The target is septicolysin, from Bacteroidota: MSQENNKPMKLAEALLLRADLLKKIEHLQNRIRPVLIVSDNKQPQEDPDKLLSQLRKAIQDLEALVVRINKTNNTTKVSGKGYLMEALAKRDSLKMLSEKLRTIRYSAQINNSGETNLKTTIDIKKLQAEMDQTGRAFREIDSKIQETNWLTVLTD

The starting nanobody, numbered sequentially, is: EVQLVESGGGVVQPGRSLRLSCAASGFFDDIARVHWVRQAPGKGLEWIGNIDYSNDTGYNPSLKSLVTISRDDSTNTLYLQMNSLRAEDTAIYYCARIEYDGFGGSDQDPTDYWGKGTLVTVSS

Predicted complex (target, then binder):
Amino acid sequence: MSQENNKPMKLAEALLLRADLLKKIEHLQNRIRPVLIVSDNKQPQEDPDKLLSQLRKAIQDLEALVVRINKTNNTTKVSGKGYLMEALAKRDSLKMLSEKLRTIRYSAQINNSGETNLKTTIDIKKLQAEMDQTGRAFREIDSKIQETNWLTVLTD
Amino acid sequence: EVQLVESGGGVVQPGRSLRLSCAASGFFDDIARVHWVRQAPGKGLEWIGNIDYSNDTGYNPSLKSLVTISRDDSTNTLYLQMNSLRAEDTAIYYCARIEYDGFGGSDQDPTDYWGKGTLVTVSS
């Protein structure tokens, strides 16, 4: 994704750029590997010093960006959800709870064991209601977080 | 594999309306959220809005009176309706599915799927 030279970067753009920098670093590592050792009478396909310089620059850019992202998370409020760092933790907890409840619901199925005289020990109706409520809560906070990401200018 | 394909772009006159489509394929689940994002020439990305699997929408406040996002689950297609188009609406329009993985909020790395975009040119 491209970025304007004179325009303040939004947090969402910064997050995408961070992902792209991580991919670029991996790509540079893969390009360096085959040019490190050559036969005495051959030249490498690419200049390894130039590739190393590009790798170091990409890592420096990543470090600077991570600092700015973390500062932004710590100082930005999400409407009705507290600071962005807190909202992110809540969203992630809701996602994890939702995933674990689905696994538990699946594990509570009796009909494929072949055994008789079995019962569930939890209220399946209440479990299903909690799964539904957790999913709605996740979508609500995720919506607020992603809107905040797109509308918030990245802090210096 | 998740794939998104935008269509419906083209040249339109100012003041007209245009409806863009985003054909989605691959796995959908109840946490899927798809965004419309545009990029004007020489500019950065501008978020238009999003929609989740339950048809809940969110919009950029600066655009919300001019756009509507909808979906048709039977065809797995998302729509962006744009009204009263202006020259400044000239852009490449993308649909994107963006998910953030991690725990604790410190690892906000997106897993993102983007279409190739569709160009809208608003011109006489």
């Amino acid at each position: 994704m491209s970025q304007e030279n004179n325009k303040p970067m939004k947090l969402a753009e910064a997050l995408l750029l961070r992902a792209d920098l991580l991919k670029k670093i991996e790509h540079l590592q893969n390009r360096i590997r085959p040019v490190l050792i050559v036969s005495d009478n051959k030249q490498p396909q690419e200049d390894p010093d130039k590739l190393l310089s590009q790798l170091r620059k990409a890592i420096q850019d990543l470090e600077a960006l991570v600092v700015r992202i973390n500062k932004t998370n710590n100082t930005t409020k999400v409407s009705g959800k507290g600071y962005l760092m807190e909202a992110l933790a809540k969203r992630d907890s809701l996602k994890m709870l939702s995933e674990k409840l689905r696994t538990i619901r699946y594990s509570a199925q009796i009909n494929n064991s072949g055994e008789t005289n079995l019962k569930t020990t939890i209220d399946i109706k209440k479990l299903q209601a909690e799964m539904d409520q957790t999913g709605r809560a996740f979508r609500e906070i995720d919506s607020k977080i992603q809107e905040t990401n797109w509308l918030t200018v990245l802090t210096d | 594999e998740v794939q998104l394909v935008e269509s419906g772009g083209g040249v339109v006159q100012p003041g007209r309306s245009l409806r863009l489509s985003c054909a989605a394929s691959g796995f959908f689940d109840d946490i899927a959220r798809v965004h419309w994002v545009r990029q004007a020439p020489g500019k950065g990305l501008e978020w238009i809005g999003n929609i989740d699997y339950s048809n809940d929408t969110g919009y950029n406040p600066s655009l919300k009176s001019l756009v509507t996002i909808s979906r048709d689950d039977s065809t797995n297609t998302l729509y962006l309706q744009m009204n009263s188009l202006r020259a400044e609406d000239t852009a490449i329009y993308y649909c994107a599915r963006i998910e953030y993985d991690g725990f604790g909020g410190s690892d906000q790395d997106p897993t993102d799927y983007w279409g190739k975009g569709t160009l809208v040119t608003v011109s006489s």

All structures and outcomes here come from computer prediction, with nothing measured at the bench.

Round 1 tries S54D in CDR2, and predicted binding stays about the same. The serine only grazes target R139, while the aspartate forms a salt bridge with it. The charges match, but the cost of pulling them out of water may cancel the benefit. The starting design remains the template, meaning the best design so far.

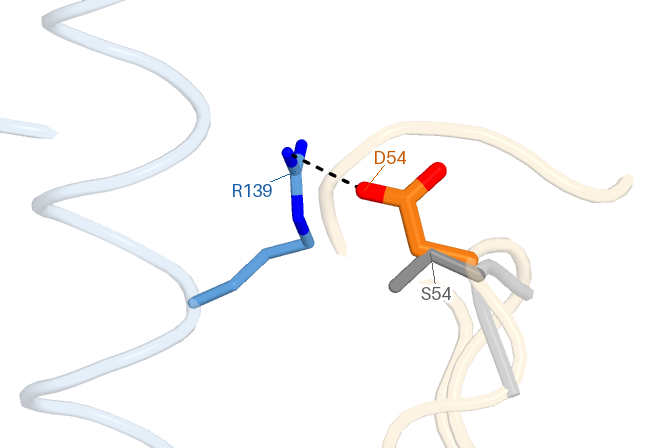
S54D beside target R139, with the old side chain in gray, the new one in orange and the target residue in blue. These views use one predicted model apiece and draw its polar contacts as dashes; the description keeps to bonds found in a majority of the models.

Round 2 tests I31F+Y100H, which is expected to be a stronger binder. In CDR3, Y100 rests against target L15 and Q146, whereas H100 leaves L15 and adds a hydrogen bond to Q146, a suitable partner for its polar ring. In CDR1, I31 touches target F138, but F31 finds no lasting partner. The nanobody also shifts, so neither mutation can take sole credit. Both enter the template.

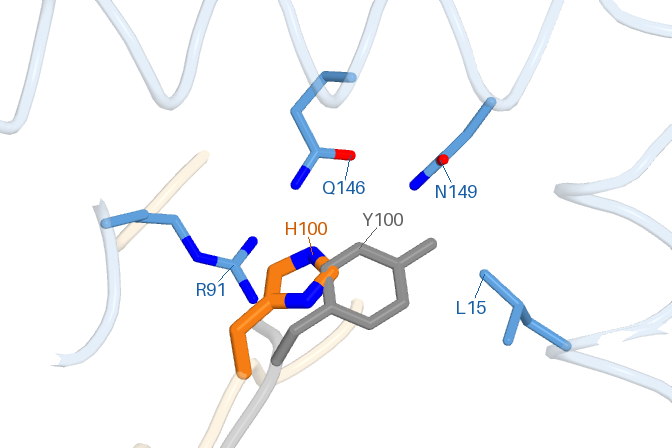
Y100H with target L15, R91, Q146 and N149.

R33D+D112A comes in round 3, and a much weaker binder is expected. R33 in CDR1 forms a salt bridge with target D142, hydrogen bonds to the R139 backbone and leans on S143. D112 in CDR3 pairs with target K23, though it also lies near the like-charged D20. The variant cannot be placed reliably, so repulsion between D33 and target D142 is only a plausible explanation. The template is unchanged.

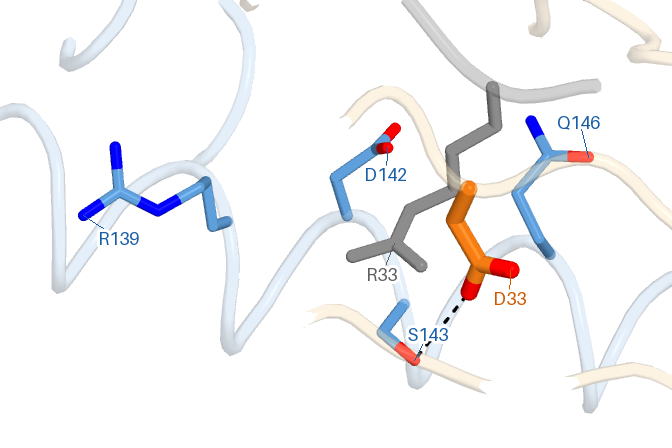
R33D with target R139, D142, S143 and Q146.

In round 4, G102Y+D109S gives a weaker predicted binder. Neither CDR3 position has a steady contact beforehand, and Y102 gains a backbone hydrogen bond to target D92. Elsewhere, binder R33 and L45 lose their hydrogen bonds to target R139 and E13, and binder P61 leaves target L151. Changing the loop may unsettle these other contacts, and the pair is dropped.

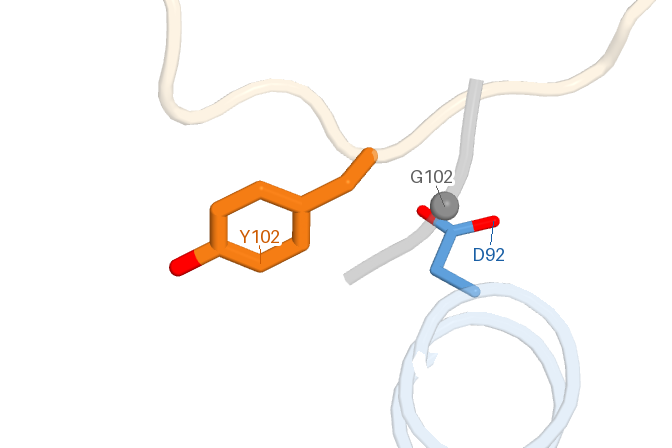
G102Y near target D92, with the old binder laid onto the new pose.

Round 5 combines R33D+G102D, expected to make a far weaker binder. G102 has no stable contact to lose, but removing R33 again takes away the partner of target D142. No trustworthy arrangement emerges, and neither mutation is kept. The resemblance to round 3 points toward the shared charge reversal.

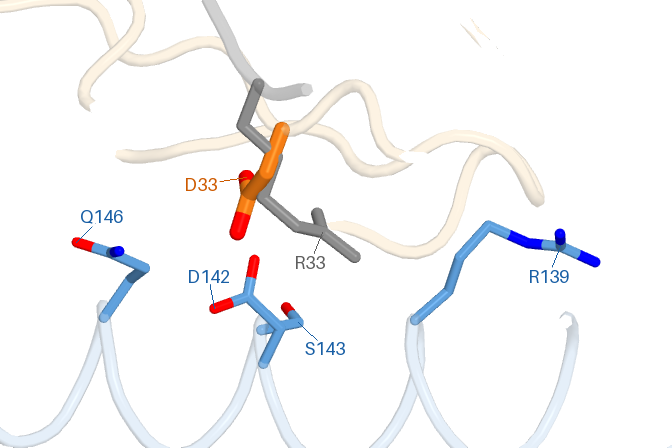
The R33D site among target R139, D142, S143 and Q146.

With N50G+G58R in round 6, the expectation is a weaker binder. In CDR2, G50 gives up a faint contact with target Q146, while R58 hydrogen bonds to target S143 and forms a salt bridge with E147, where glycine only brushed S143. However, the nanobody moves and its R33 loses the hydrogen bond to target R139. The new contacts may not repay that rearrangement, and the template stands.

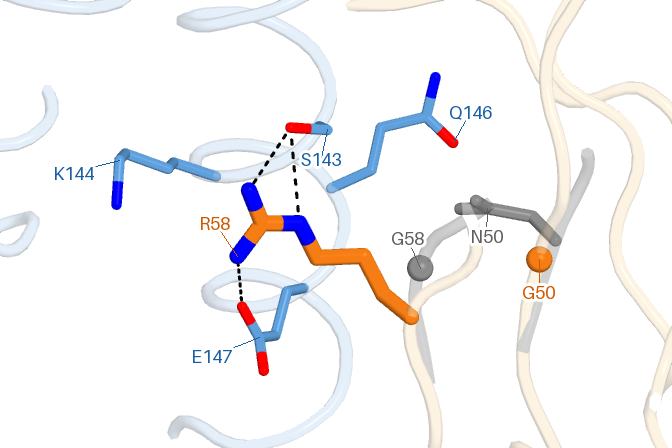
N50G+G58R with target S143, K144, Q146 and E147.

Round 7 brings H35Y+H100A, predicted to be a weaker binder. Position 35 in CDR1 stays against target Q146 and gains a hydrogen bond to it. Position 100 loses its own bond to Q146 and touches target L15 instead, while binder S54 stops hydrogen bonding to target R139. The tyrosine apparently cannot make up for the losses, so both histidines stay.

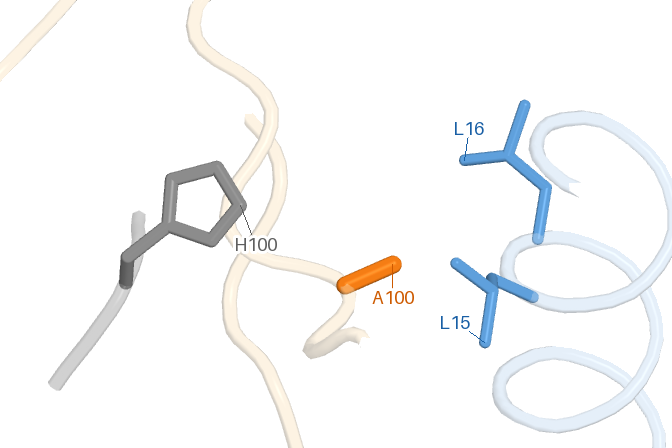
H100A near target L15 and L16, with the old binder overlaid on the new pose.

Y53V+S54D, in round 8, is expected to yield a stronger binder. V53 settles against target R139, which Y53 does not steadily touch, and D54 replaces serine's hydrogen bond to that arginine with a salt bridge. Arginine suits this pairing, having a greasy stem and a charged tip. S54D alone is neutral in round 1, but on a different template, so the credit cannot be divided. Both mutations are carried forward.

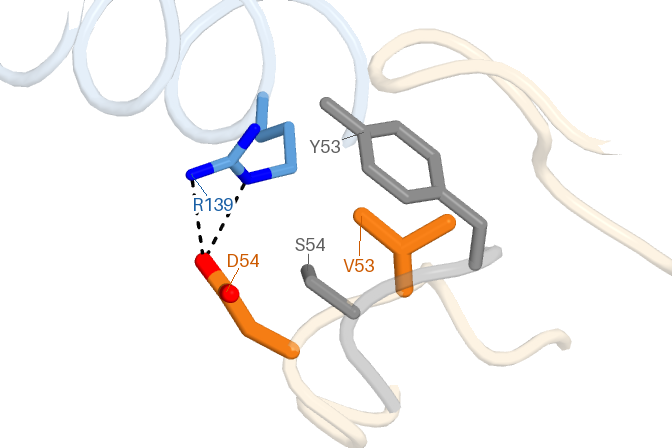
Y53V+S54D around target R139.

Round 9 tries D30L+G105L, and a comparable binder is expected. In CDR1, L30 keeps the backbone hydrogen bond to target R139 but loses aspartate's salt bridge with R102. In CDR3, L105 skims target D92 and M96, where glycine has no steady contact. Small gains and losses may balance, and the template stays.

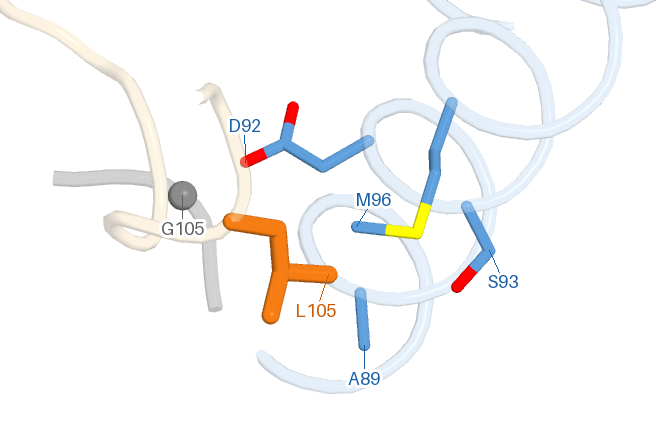
G105L with target A89, D92, S93 and M96, the old binder laid onto the new pose.

For round 10, D30K+G102L is predicted to give a much weaker binder. K30 loses the contacts with target R102 and R139, plausibly because lysine repels both arginines. L102 reaches target L88 and A89 and bonds through its backbone to D92, which glycine only grazes. Yet the nanobody shifts and its V53 comes off target R139. Either mutation could contribute, and neither is kept.

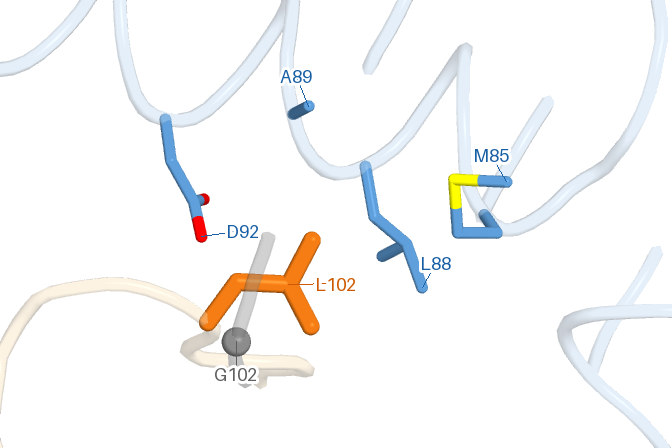
G102L with target M85, L88, A89 and D92, the old binder overlaid on the new pose.

Round 11 tests F31V+G105I, expected to be a weaker binder. In the current template, F31 lies against target K95, S98, E99 and F138, and the smaller valine retains only F138. I105 picks up target L62 and V66, but that hydrophobic contact seemingly fails to offset the missing ring. The pair is set aside.

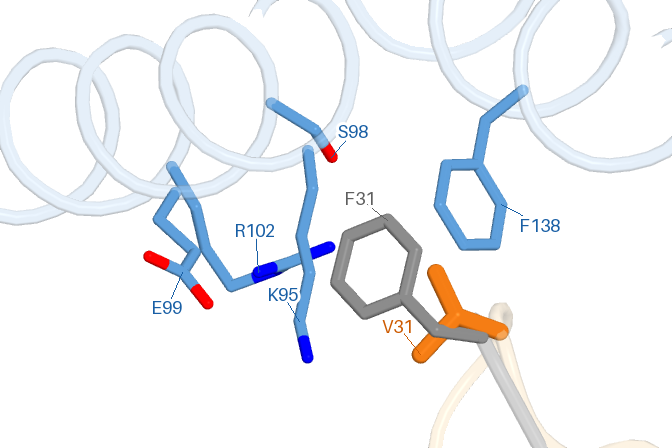
F31V with target K95, S98, E99, R102 and F138.

G105Y alone, in round 12, leaves predicted binding essentially level. Unlike glycine, the tyrosine rests on target L62 and V66, just as I105 does. Reaching that patch seems to matter little, which makes F31V the likelier cause of the previous decline. The template keeps G105.

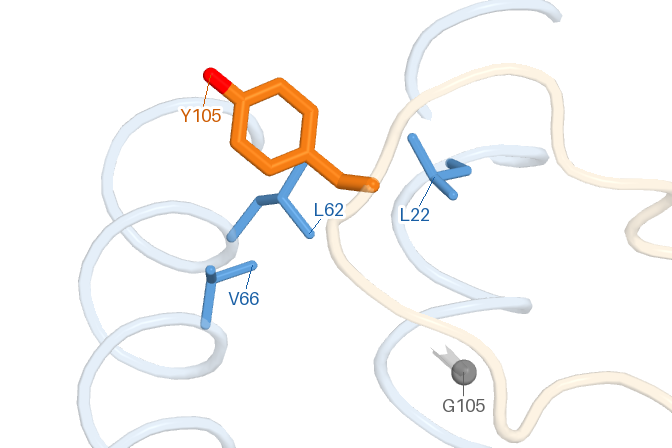
G105Y near target L22, L62 and V66, with the old binder laid onto the new pose.

Round 13 introduces D30E+R33G, and the result is expected to be a far weaker binder. E30 remains acidic and forms salt bridges with target R102 and R139. G33 loses all of arginine's contacts with target R139, D142, S143 and Q146. This suggests that losing R33 is costly even without a charge reversal. Neither mutation is adopted.

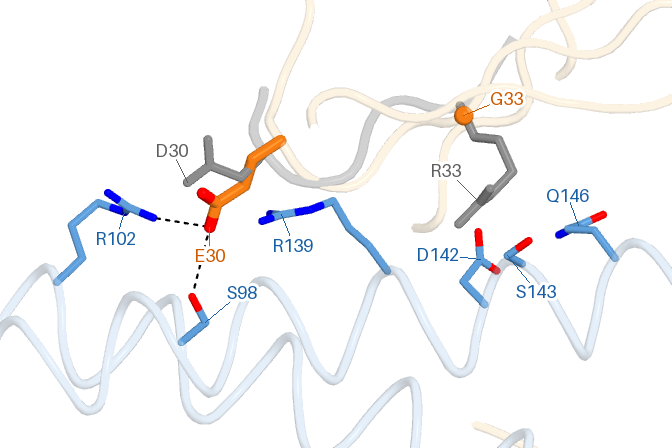
D30E+R33G with target R102, R139, D142, S143 and Q146.

From F31I+R33D in round 14 comes a much weaker predicted binder. The pair removes both the ring beside target F138 and the positive charge facing target D142. The modelled placement is too uncertain to read new contacts from, but the outcome matches every other variant lacking R33. The template holds.

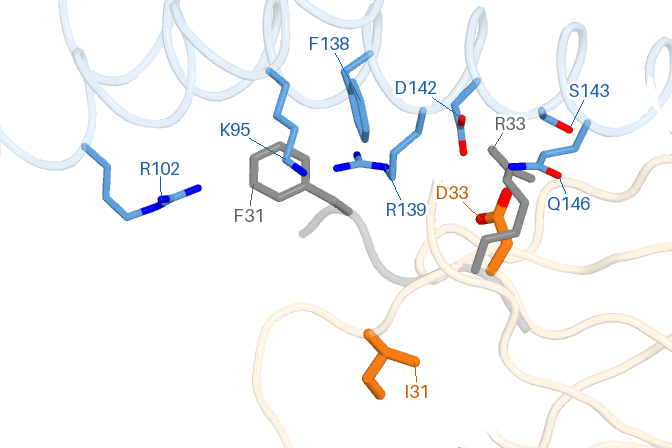
F31I+R33D with target K95, F138, R139, D142 and Q146.

Round 15 makes G105A+D107E, with no appreciable change in expected binding. Neither CDR3 position holds a steady target contact before or after, which fits a neutral outcome for such conservative swaps. They are not carried forward.

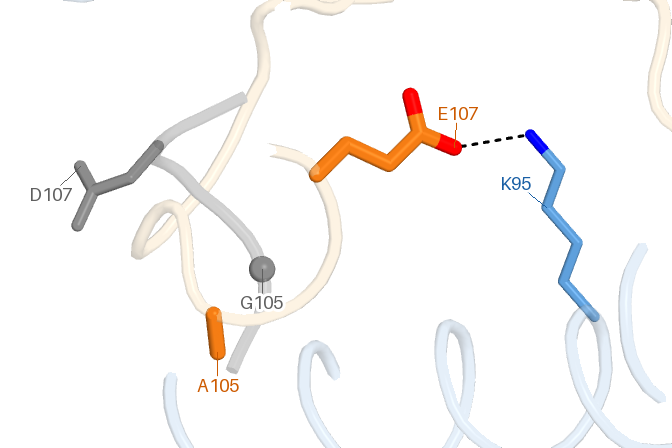
G105A+D107E with target K95, the old binder overlaid on the new pose.

In round 16, P110F is expected to produce a stronger binder. The template's proline in CDR3 has no lasting contact, whereas phenylalanine lies on target L15 and L16, a natural match for a large hydrophobic ring. The nanobody also shifts, with its D30 gaining a salt bridge to target R139 and its H100 a hydrogen bond to target R91. Some of the benefit may therefore be indirect. P110F joins the template.

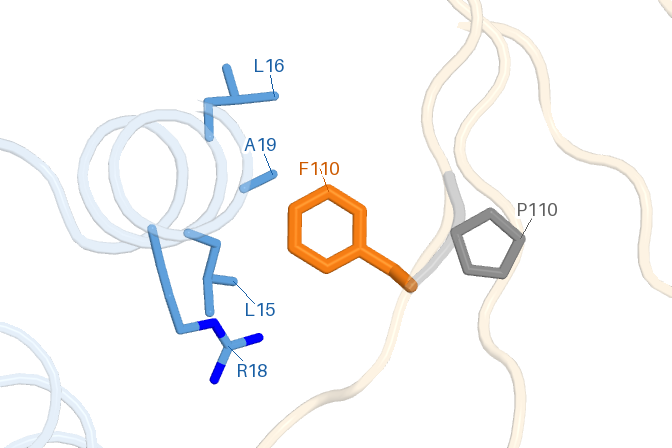
P110F with target L15, L16, R18 and A19, the old binder laid onto the new pose.

The best design overall carries I31F+Y53V+S54D+Y100H+P110F. It has a confidently modelled interface and is expected to be a far stronger binder than the start. Its sequence is: EVQLVESGGGVVQPGRSLRLSCAASGFFDDFARVHWVRQAPGKGLEWIGNIDVDNDTGYNPSLKSLVTISRDDSTNTLYLQMNSLRAEDTAIYYCARIEHDGFGGSDQDFTDYWGKGTLVTVSS

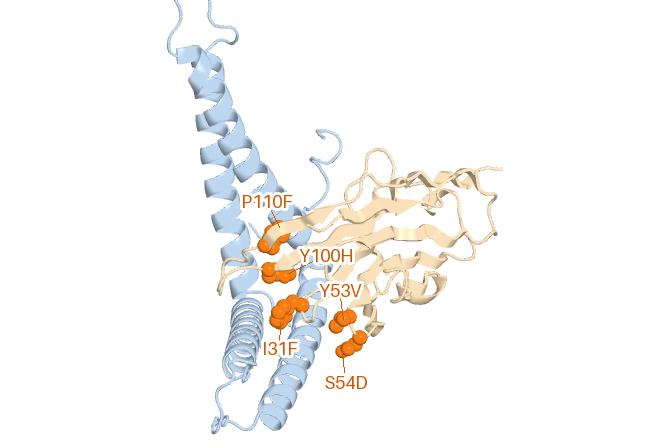
The final complex, with the target in pale blue, the binder in pale orange and side chains that differ from the start as orange spheres.

Against this target, the predictions most consistently favor arginine at binder position 33, facing target D142. Every variant without it fares far worse, although each also carries a second mutation. Around target R139, they favor acidic D30 and D54 alongside a compact hydrophobic V53. They also prefer an aromatic ring at 31 near target F138, histidine at 100 to hydrogen bond with target Q146 and R91, and phenylalanine at 110 over target L15 and L16. The hydrophobic framework residues V37, L45, W47 and P61 cover target W150 and L151, though no round varies them.

The combinations to avoid, by the same predictions, are those that remove R33, shrink F31, put a positive charge at 30 or add bulk at 102. Position 105 appears tolerant but offers no gain. A new contact, like that of R58 with target E147, seems to be worth little if it disturbs the nanobody's hold around target R139 and D142.